The binder covered a surface of the DUF7678 domain-containing protein made of two neighbouring parts: a helix with hydrophobic side chains flanked by glutamates, and a pair of strands joined by a short polar loop.

Target sequence: MWHEGTIGVPNDNGKYTVVHYWVKAYDEGSQYGIEGGRISKLTLKVEGKVIYNYDRGEDVPPQNEAAEMALAILMHEYN

The starting design, an 82-residue minibinder, met this surface with two helices: MPNLSPELRAQIARARQLHRKFVRVNERLLRKTIRKIRAALGNSRAGRARIRKVRRRIKAIMRQAEGSLGRKIRAKLAAAAQ

A model of the two together, with the target as the first chain:
Amino acid sequence: MWHEGTIGVPNDNGKYTVVHYWVKAYDEGSQYGIEGGRISKLTLKVEGKVIYNYDRGEDVPPQNEAAEMALAILMHEYN
Amino acid sequence: MPNLSPELRAQIARARQLHRKFVRVNERLLRKTIRKIRAALGNSRAGRARIRKVRRRIKAIMRQAEGSLGRKIRAKLAAAAQ
Repeated sequence: MWHEGTIGVPNDNGKYTVVHYWVKAYDEGSQYGIEGGRISKLTLKVEGKVIYNYDRGEDVPPQNEAAEMALAILMHEYN
Repeated sequence: MPNLSPELRAQIARARQLHRKFVRVNERLLRKTIRKIRAALGNSRAGRARIRKVRRRIKAIMRQAEGSLGRKIRAKLAAAAQ
């Protein structure tokens, strides 16, 4: 099941970084999921740039704090 | 606590583990962001205002996560009781 959306992550400029996400999660965890969880694919973008990508393995590690926070939120929700 | 199946106990433990990891990341992000604001603006009025905004957003995110965890655990327990 695919889910798509945005997450506003607070930044040091008094504004929010808008992180766009695409996440594919199954009903059960597997060896292909993040940390054995349900998320098999996850892409995070800011202003069109990929800041994290997981596709049965971490292709692009979290590039910044916005990626780390968005990843943590999505793992909490879907993983 | 009622006796829970090994599978249900594992699911609840997994949800709690993900929540603890999220809390640690959330706290680290808050501290790091506050440090950046202080480095740029010191104890200025603008700096204090930005810190208040960051704290409010992080607190809102934390409350949402706590609610989500509670709902997930209650749903699993309710399903097992049927």

Every structure and effect on binding described here came from computation, not experiment. Each variant was built on the best design so far, called the working design, and compared with it.

## Leu69→Tyr and Lys72→Arg

Introduced into the binder, Leu69→Tyr and Lys72→Arg gave a lower predicted affinity. Position 69, on the second helix, only grazed target His76 with either side chain. Arg72 kept lysine's hydrogen bond to the backbone of target His76 but lost its contacts with Glu77, a possible cause.

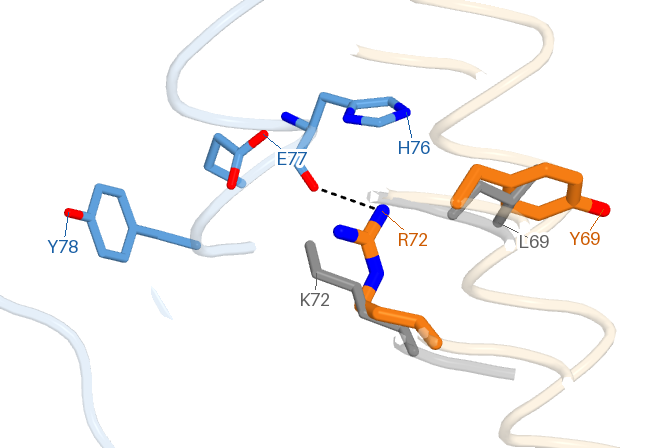
Leu69→Tyr and Lys72→Arg near target His76, Glu77 and Tyr78, with old side chains gray, new ones orange and target residues blue. Dashes in these pictures mark polar contacts in a single prediction; only those that persist from model to model count as bonds in the text.

## Asn26→Glu and Lys36→Leu

The variant with Asn26→Glu and Lys36→Leu was predicted to lose much of its affinity. On the first helix, Asn26 had touched target Met69, and Lys36 had formed a salt bridge with target Glu65. No reliable complex emerged, perhaps because both changes made the binder more negative opposite an acidic surface.

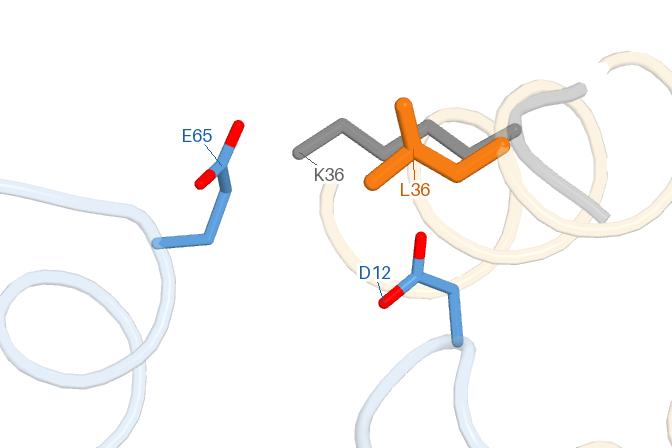
Lys36→Leu, overlaid on the earlier pose, with target Asp12 and Glu65.

## Ile37→Ser

Introducing Ile37→Ser sharply decreased predicted affinity. Ile37 had rested against Asp12 in the target loop, and the variant could not be placed reliably. Small, polar serine may have removed packing that supported this end of the interface.

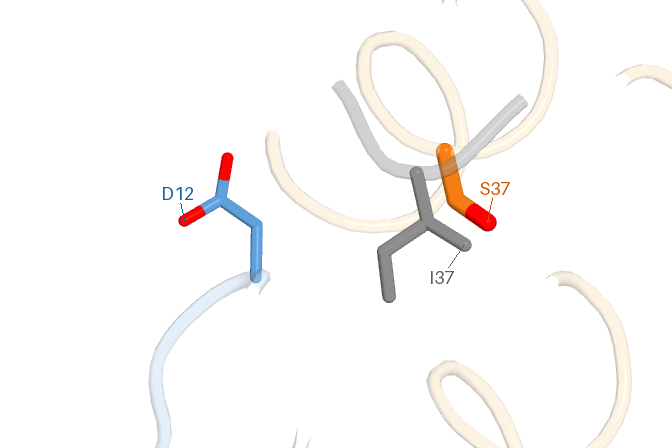
Ile37→Ser, overlaid on the earlier pose, with target Asp12.

## His19→Tyr and Phe22→His

In predicted binding, His19→Tyr with Phe22→His was a large step backward. His19 had hydrogen-bonded to target His76, while Phe22 had covered target Met69, Ala72, Ile73 and His76. The binding mode became uncertain. A polar ring may suit that largely hydrophobic patch poorly, though either change could have been responsible.

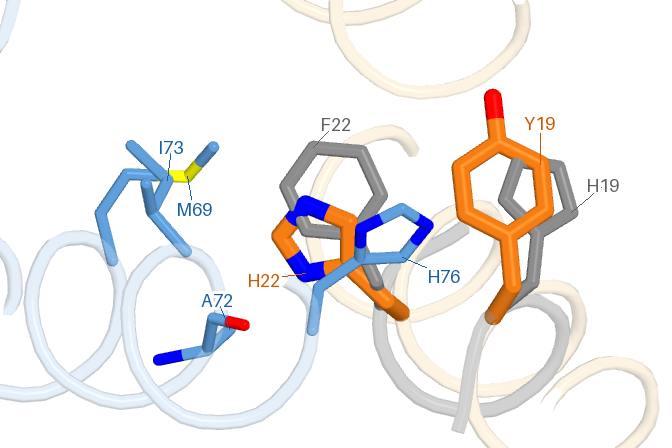
His19→Tyr and Phe22→His, overlaid on the earlier pose, with target Met69, Ala72, Ile73 and His76.

## Leu18→Arg and Leu29→Ile

Together, Leu18→Arg and Leu29→Ile gave a severely compromised predicted affinity. Leu18 had lain against target Asn79, and Leu29 against target Glu65 and Met69. With no dependable model of the complex, the contacts could not show which change mattered.

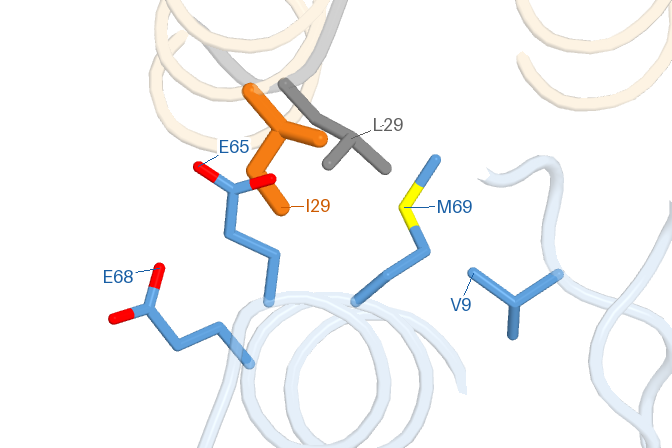
Leu29→Ile with target Val9, Glu65, Glu68 and Met69.

## His19→Gln and Ile61→Asn

The variant with His19→Gln and Ile61→Asn was expected to bind far more weakly. His19 had bonded to target His76, and Ile61, on the second helix, had covered target Met69 and Ile73. No clear pose emerged. A polar amide facing those nonpolar residues was a plausible liability, but was not tested alone.

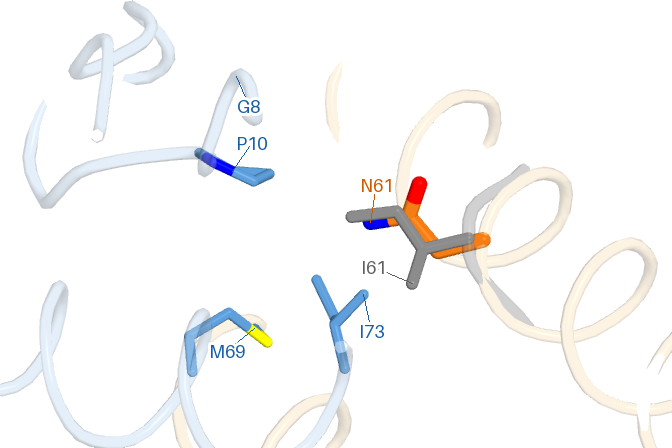
Ile61→Asn with target Gly8, Pro10, Met69 and Ile73.

## Arg50→Leu and Arg57→Gln

Introducing Arg50→Leu and Arg57→Gln into the second helix increased predicted affinity. Leu50 retained contact with target Asn13 but gave up Gly14 and a hydrogen bond to the Asp12 backbone. Gln57 stayed against target Pro10 and Tyr16, with its hydrogen bond moving from the backbone of target Gly8 to that of Gly14. Shorter, neutral side chains may have fitted these strands better. Both were carried forward.

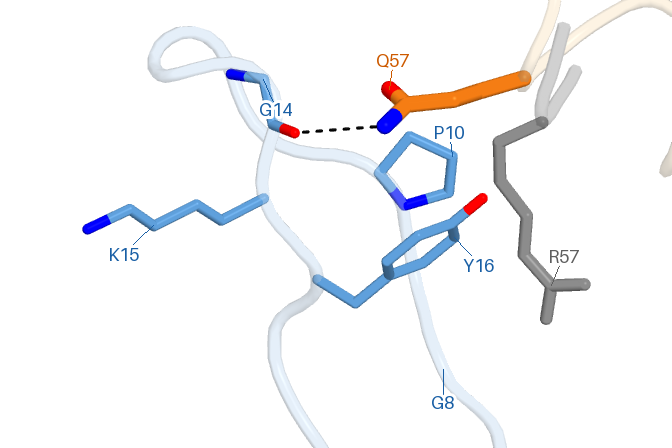
Arg57→Gln with target Gly8, Pro10, Gly14, Lys15 and Tyr16.

## Thr33→Phe and Ala40→Arg

In modelled binding, Thr33→Phe with Ala40→Arg improved on the working design. Thr33 had touched only target Asp12, whereas Phe33 also reached target Asn11, Glu65 and Met69, spanning both parts of the site. Ala40 had lacked a steady partner, but Arg40 formed a salt bridge with target Asp12 and hydrogen bonds to its backbone and to Asn13. Broader packing and complementary charge may each have helped, and both changes were kept.

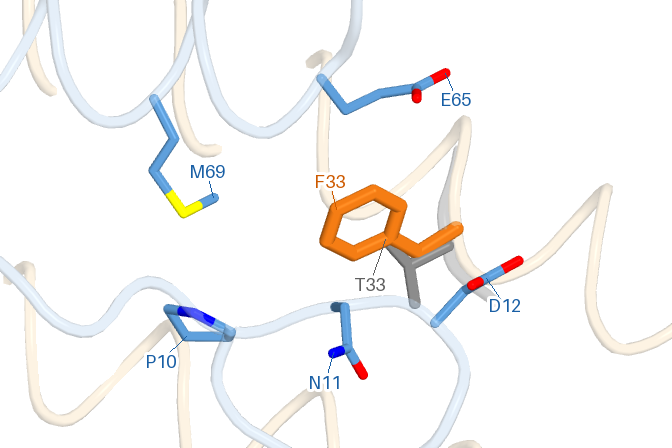
Thr33→Phe with target Pro10, Asn11, Asp12, Glu65 and Met69.

## Val54→Trp and Ala65→Gln

Placed in the second helix, Val54→Trp and Ala65→Gln gave a reduced predicted affinity. Valine had only skimmed the target, while Trp54 engaged target Pro10 and Asn11. Gln65 kept alanine's contact with target His76 and added hydrogen bonds to it and Glu77. However, binder Ile37 lost target Asp12, suggesting that the added bulk disturbed the existing fit.

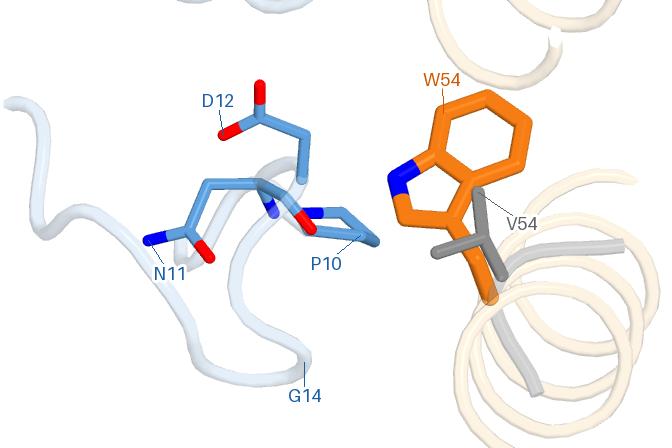
Val54→Trp with target Pro10, Asn11, Asp12 and Gly14.

## Leu50→Ile and Ile58→Met

The variant with Leu50→Ile and Ile58→Met was predicted to keep about the same affinity. Position 50 still met target Asn13, and position 58 still met target Pro10 and Met69, consistent with tolerance for similar hydrophobic side chains. Neither change was retained.

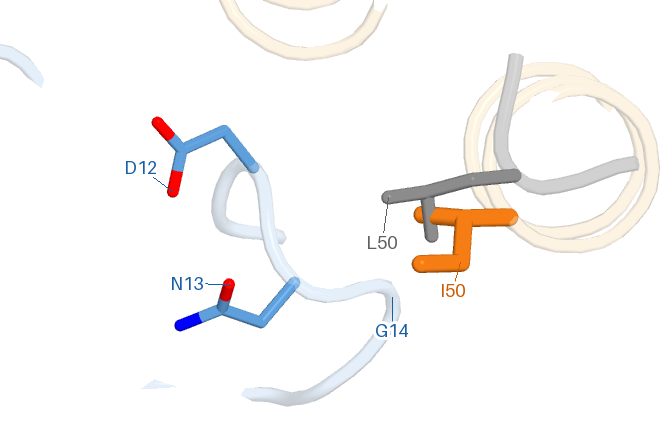
Leu50→Ile with target Asp12, Asn13 and Gly14.

## Leu29→Lys and Phe33→Pro

Introducing Leu29→Lys and Phe33→Pro greatly decreased computed affinity. Both original residues had packed against target Glu65 and Met69, and the variant had no trustworthy pose. Proline removed the aromatic ring and probably distorted the first helix, while lysine put a charge at a packing position.

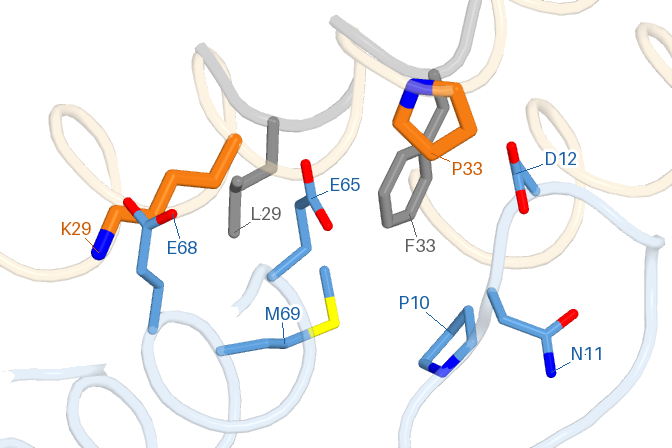
Leu29→Lys and Phe33→Pro, overlaid on the earlier pose, with target residues including Asp12, Glu65 and Met69.

## Lys32→Asn

For predicted binding, Lys32→Asn was neither a gain nor a loss, and it was not kept. Asparagine only brushed target Glu65, where lysine had formed a salt bridge. That bridge appeared dispensable, perhaps because binder Lys36 paired with the same glutamate.

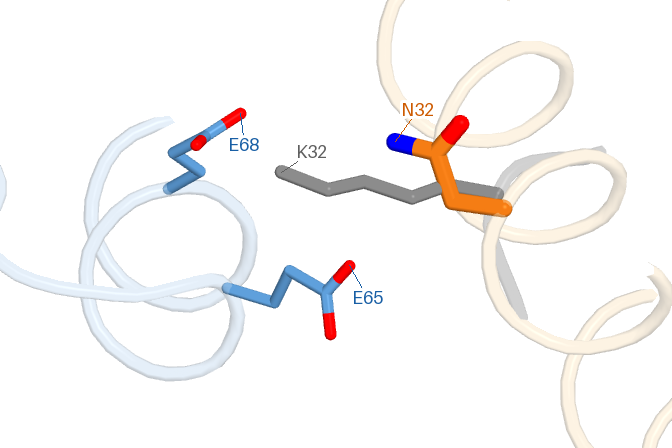
Lys32→Asn with target Glu65 and Glu68.

## Ser68→Asn

Introduced into the second helix, Ser68→Asn gave an essentially conserved predicted affinity. Serine by now made only glancing contact with target His76 and Glu77, and asparagine made no steady contact, so little seemed at stake. Serine stayed.

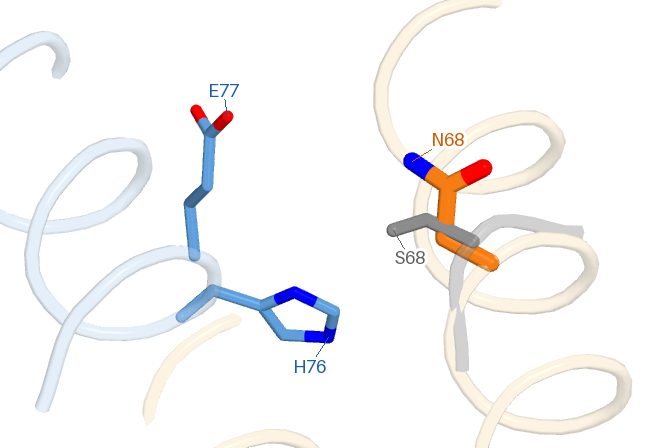
Ser68→Asn with target His76 and Glu77.

## Leu18→Gln

The Leu18→Gln variant was expected to roughly match the working design's affinity and was not adopted. Glutamine lay against target Asn79 as leucine had, suggesting that this edge position did not require a hydrophobic residue.

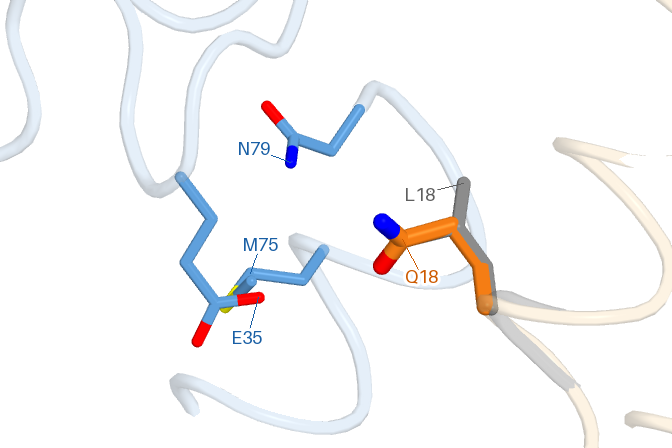
Leu18→Gln with target Glu35, Met75 and Asn79.

## Arg28→Lys

Introducing Arg28→Lys left predicted affinity about unchanged. Lysine preserved the salt bridge to target Glu68, while binder Lys32 switched from target Glu65 to Glu68. Either positive residue apparently served, and arginine remained.

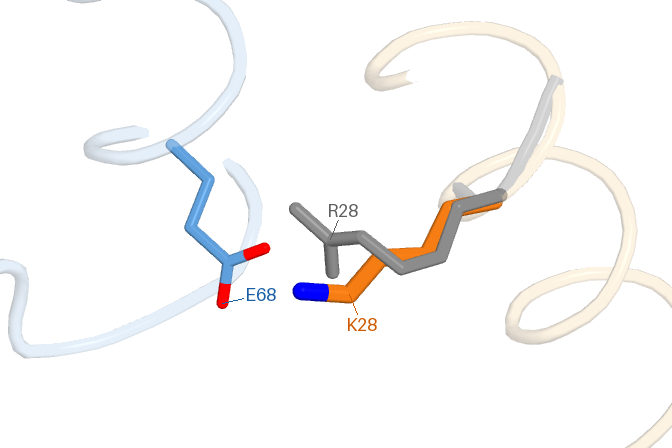
Arg28→Lys with target Glu68.

## Leu29→Ile and Asn43→Asp

In computed binding, Leu29→Ile with Asn43→Asp was level with the working design, and neither was kept. Ile29 maintained leucine's contacts with target Glu65, Glu68 and Met69, and binder loop position 43 had no steady partner either way. This pointed to Leu18→Arg as the cause of the earlier loss involving Leu29→Ile, although the working design had since changed.

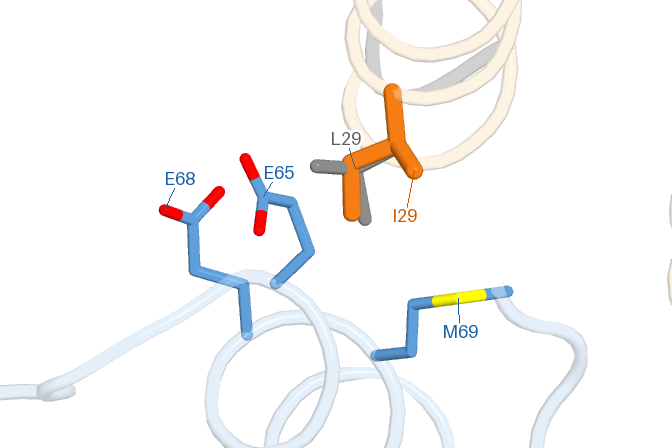
Leu29→Ile with target Glu65, Glu68 and Met69.

## Asn26→Tyr

Introduced into the first helix, Asn26→Tyr gave an improved predicted affinity. Asparagine by now scarcely reached target Met69. Tyrosine lay across target Met69, Ala72 and Ile73 and hydrogen-bonded to the Met69 backbone, probably filling a gap over the hydrophobic patch. It entered the working design.

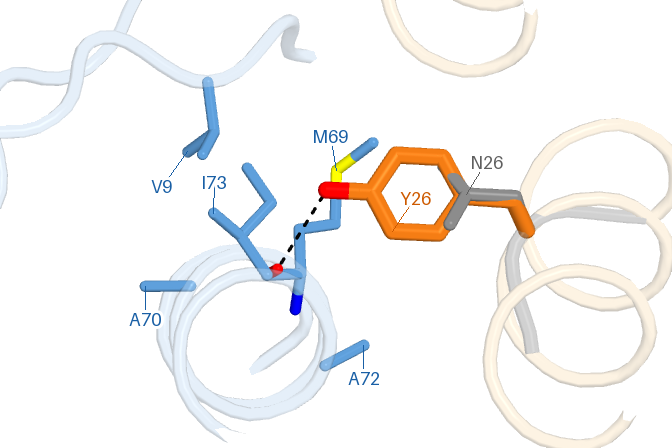
Asn26→Tyr with target Val9, Met69, Ala70, Ala72 and Ile73.

## Phe22→Ile

The Phe22→Ile variant was predicted to lose affinity. Isoleucine still touched target Ala72, Ile73 and His76, but binder Tyr26 lost contact with Ala72. The larger, flat phenylalanine may have both covered the patch better and supported its neighbour.

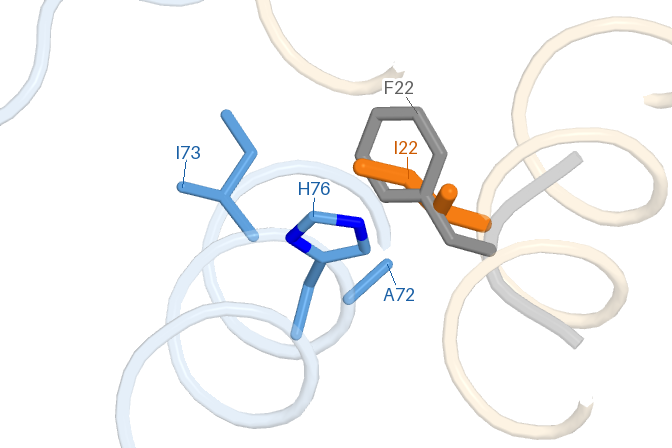
Phe22→Ile with target Ala72, Ile73 and His76.

## Gln57→His

Introducing Gln57→His left modelled affinity much the same, and glutamine stayed. Histidine kept the packing against target Pro10, Gly14 and Tyr16 but lost the hydrogen bond to the Gly14 backbone, suggesting that this bond was not essential.

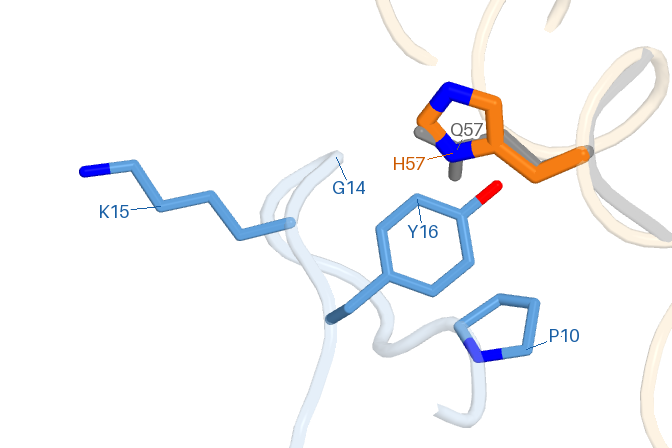
Gln57→His with target Pro10, Gly14, Lys15 and Tyr16.

## Final design and target preferences

The best design combined Asn26→Tyr, Thr33→Phe, Ala40→Arg, Arg50→Leu and Arg57→Gln. It was predicted to bind far better than the starting design, with a confidently modelled interface.

Final sequence: MPNLSPELRAQIARARQLHRKFVRVYERLLRKFIRKIRARLGNSRAGRALIRKVRRQIKAIMRQAEGSLGRKIRAKLAAAAQ

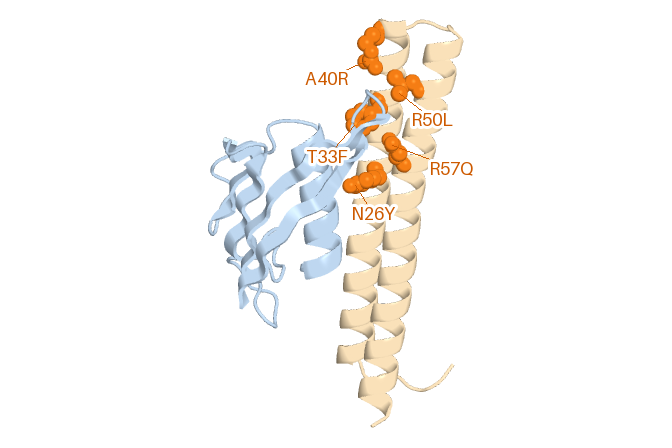
The final complex, with the target pale blue, the binder pale orange and side chains that differ from the start as orange spheres.

The predictions favored a hydrophobic centre over target Met69, Ala72 and Ile73. Single changes supported aromatic residues at binder positions 22 and 26, while positions 29, 58 and 61 supplied aliphatic packing nearby. Toward the target's loop and strands, they favored binder Ile37 and two pairs whose members were not separated: Phe33 with Arg40, and neutral residues in place of arginine at 50 and 57. Positive side chains at binder positions 28, 36 and 40 matched target carboxylates, whereas the charge at 32 was dispensable.

The predictions disfavored serine at binder position 37 and isoleucine at 22. Paired changes also argued, less specifically, against polar or charged replacements in the hydrophobic centre, proline in the first helix, a more negative face opposite the target's acidic residues, and extra bulk at binder positions 54 and 65, even when it added contacts.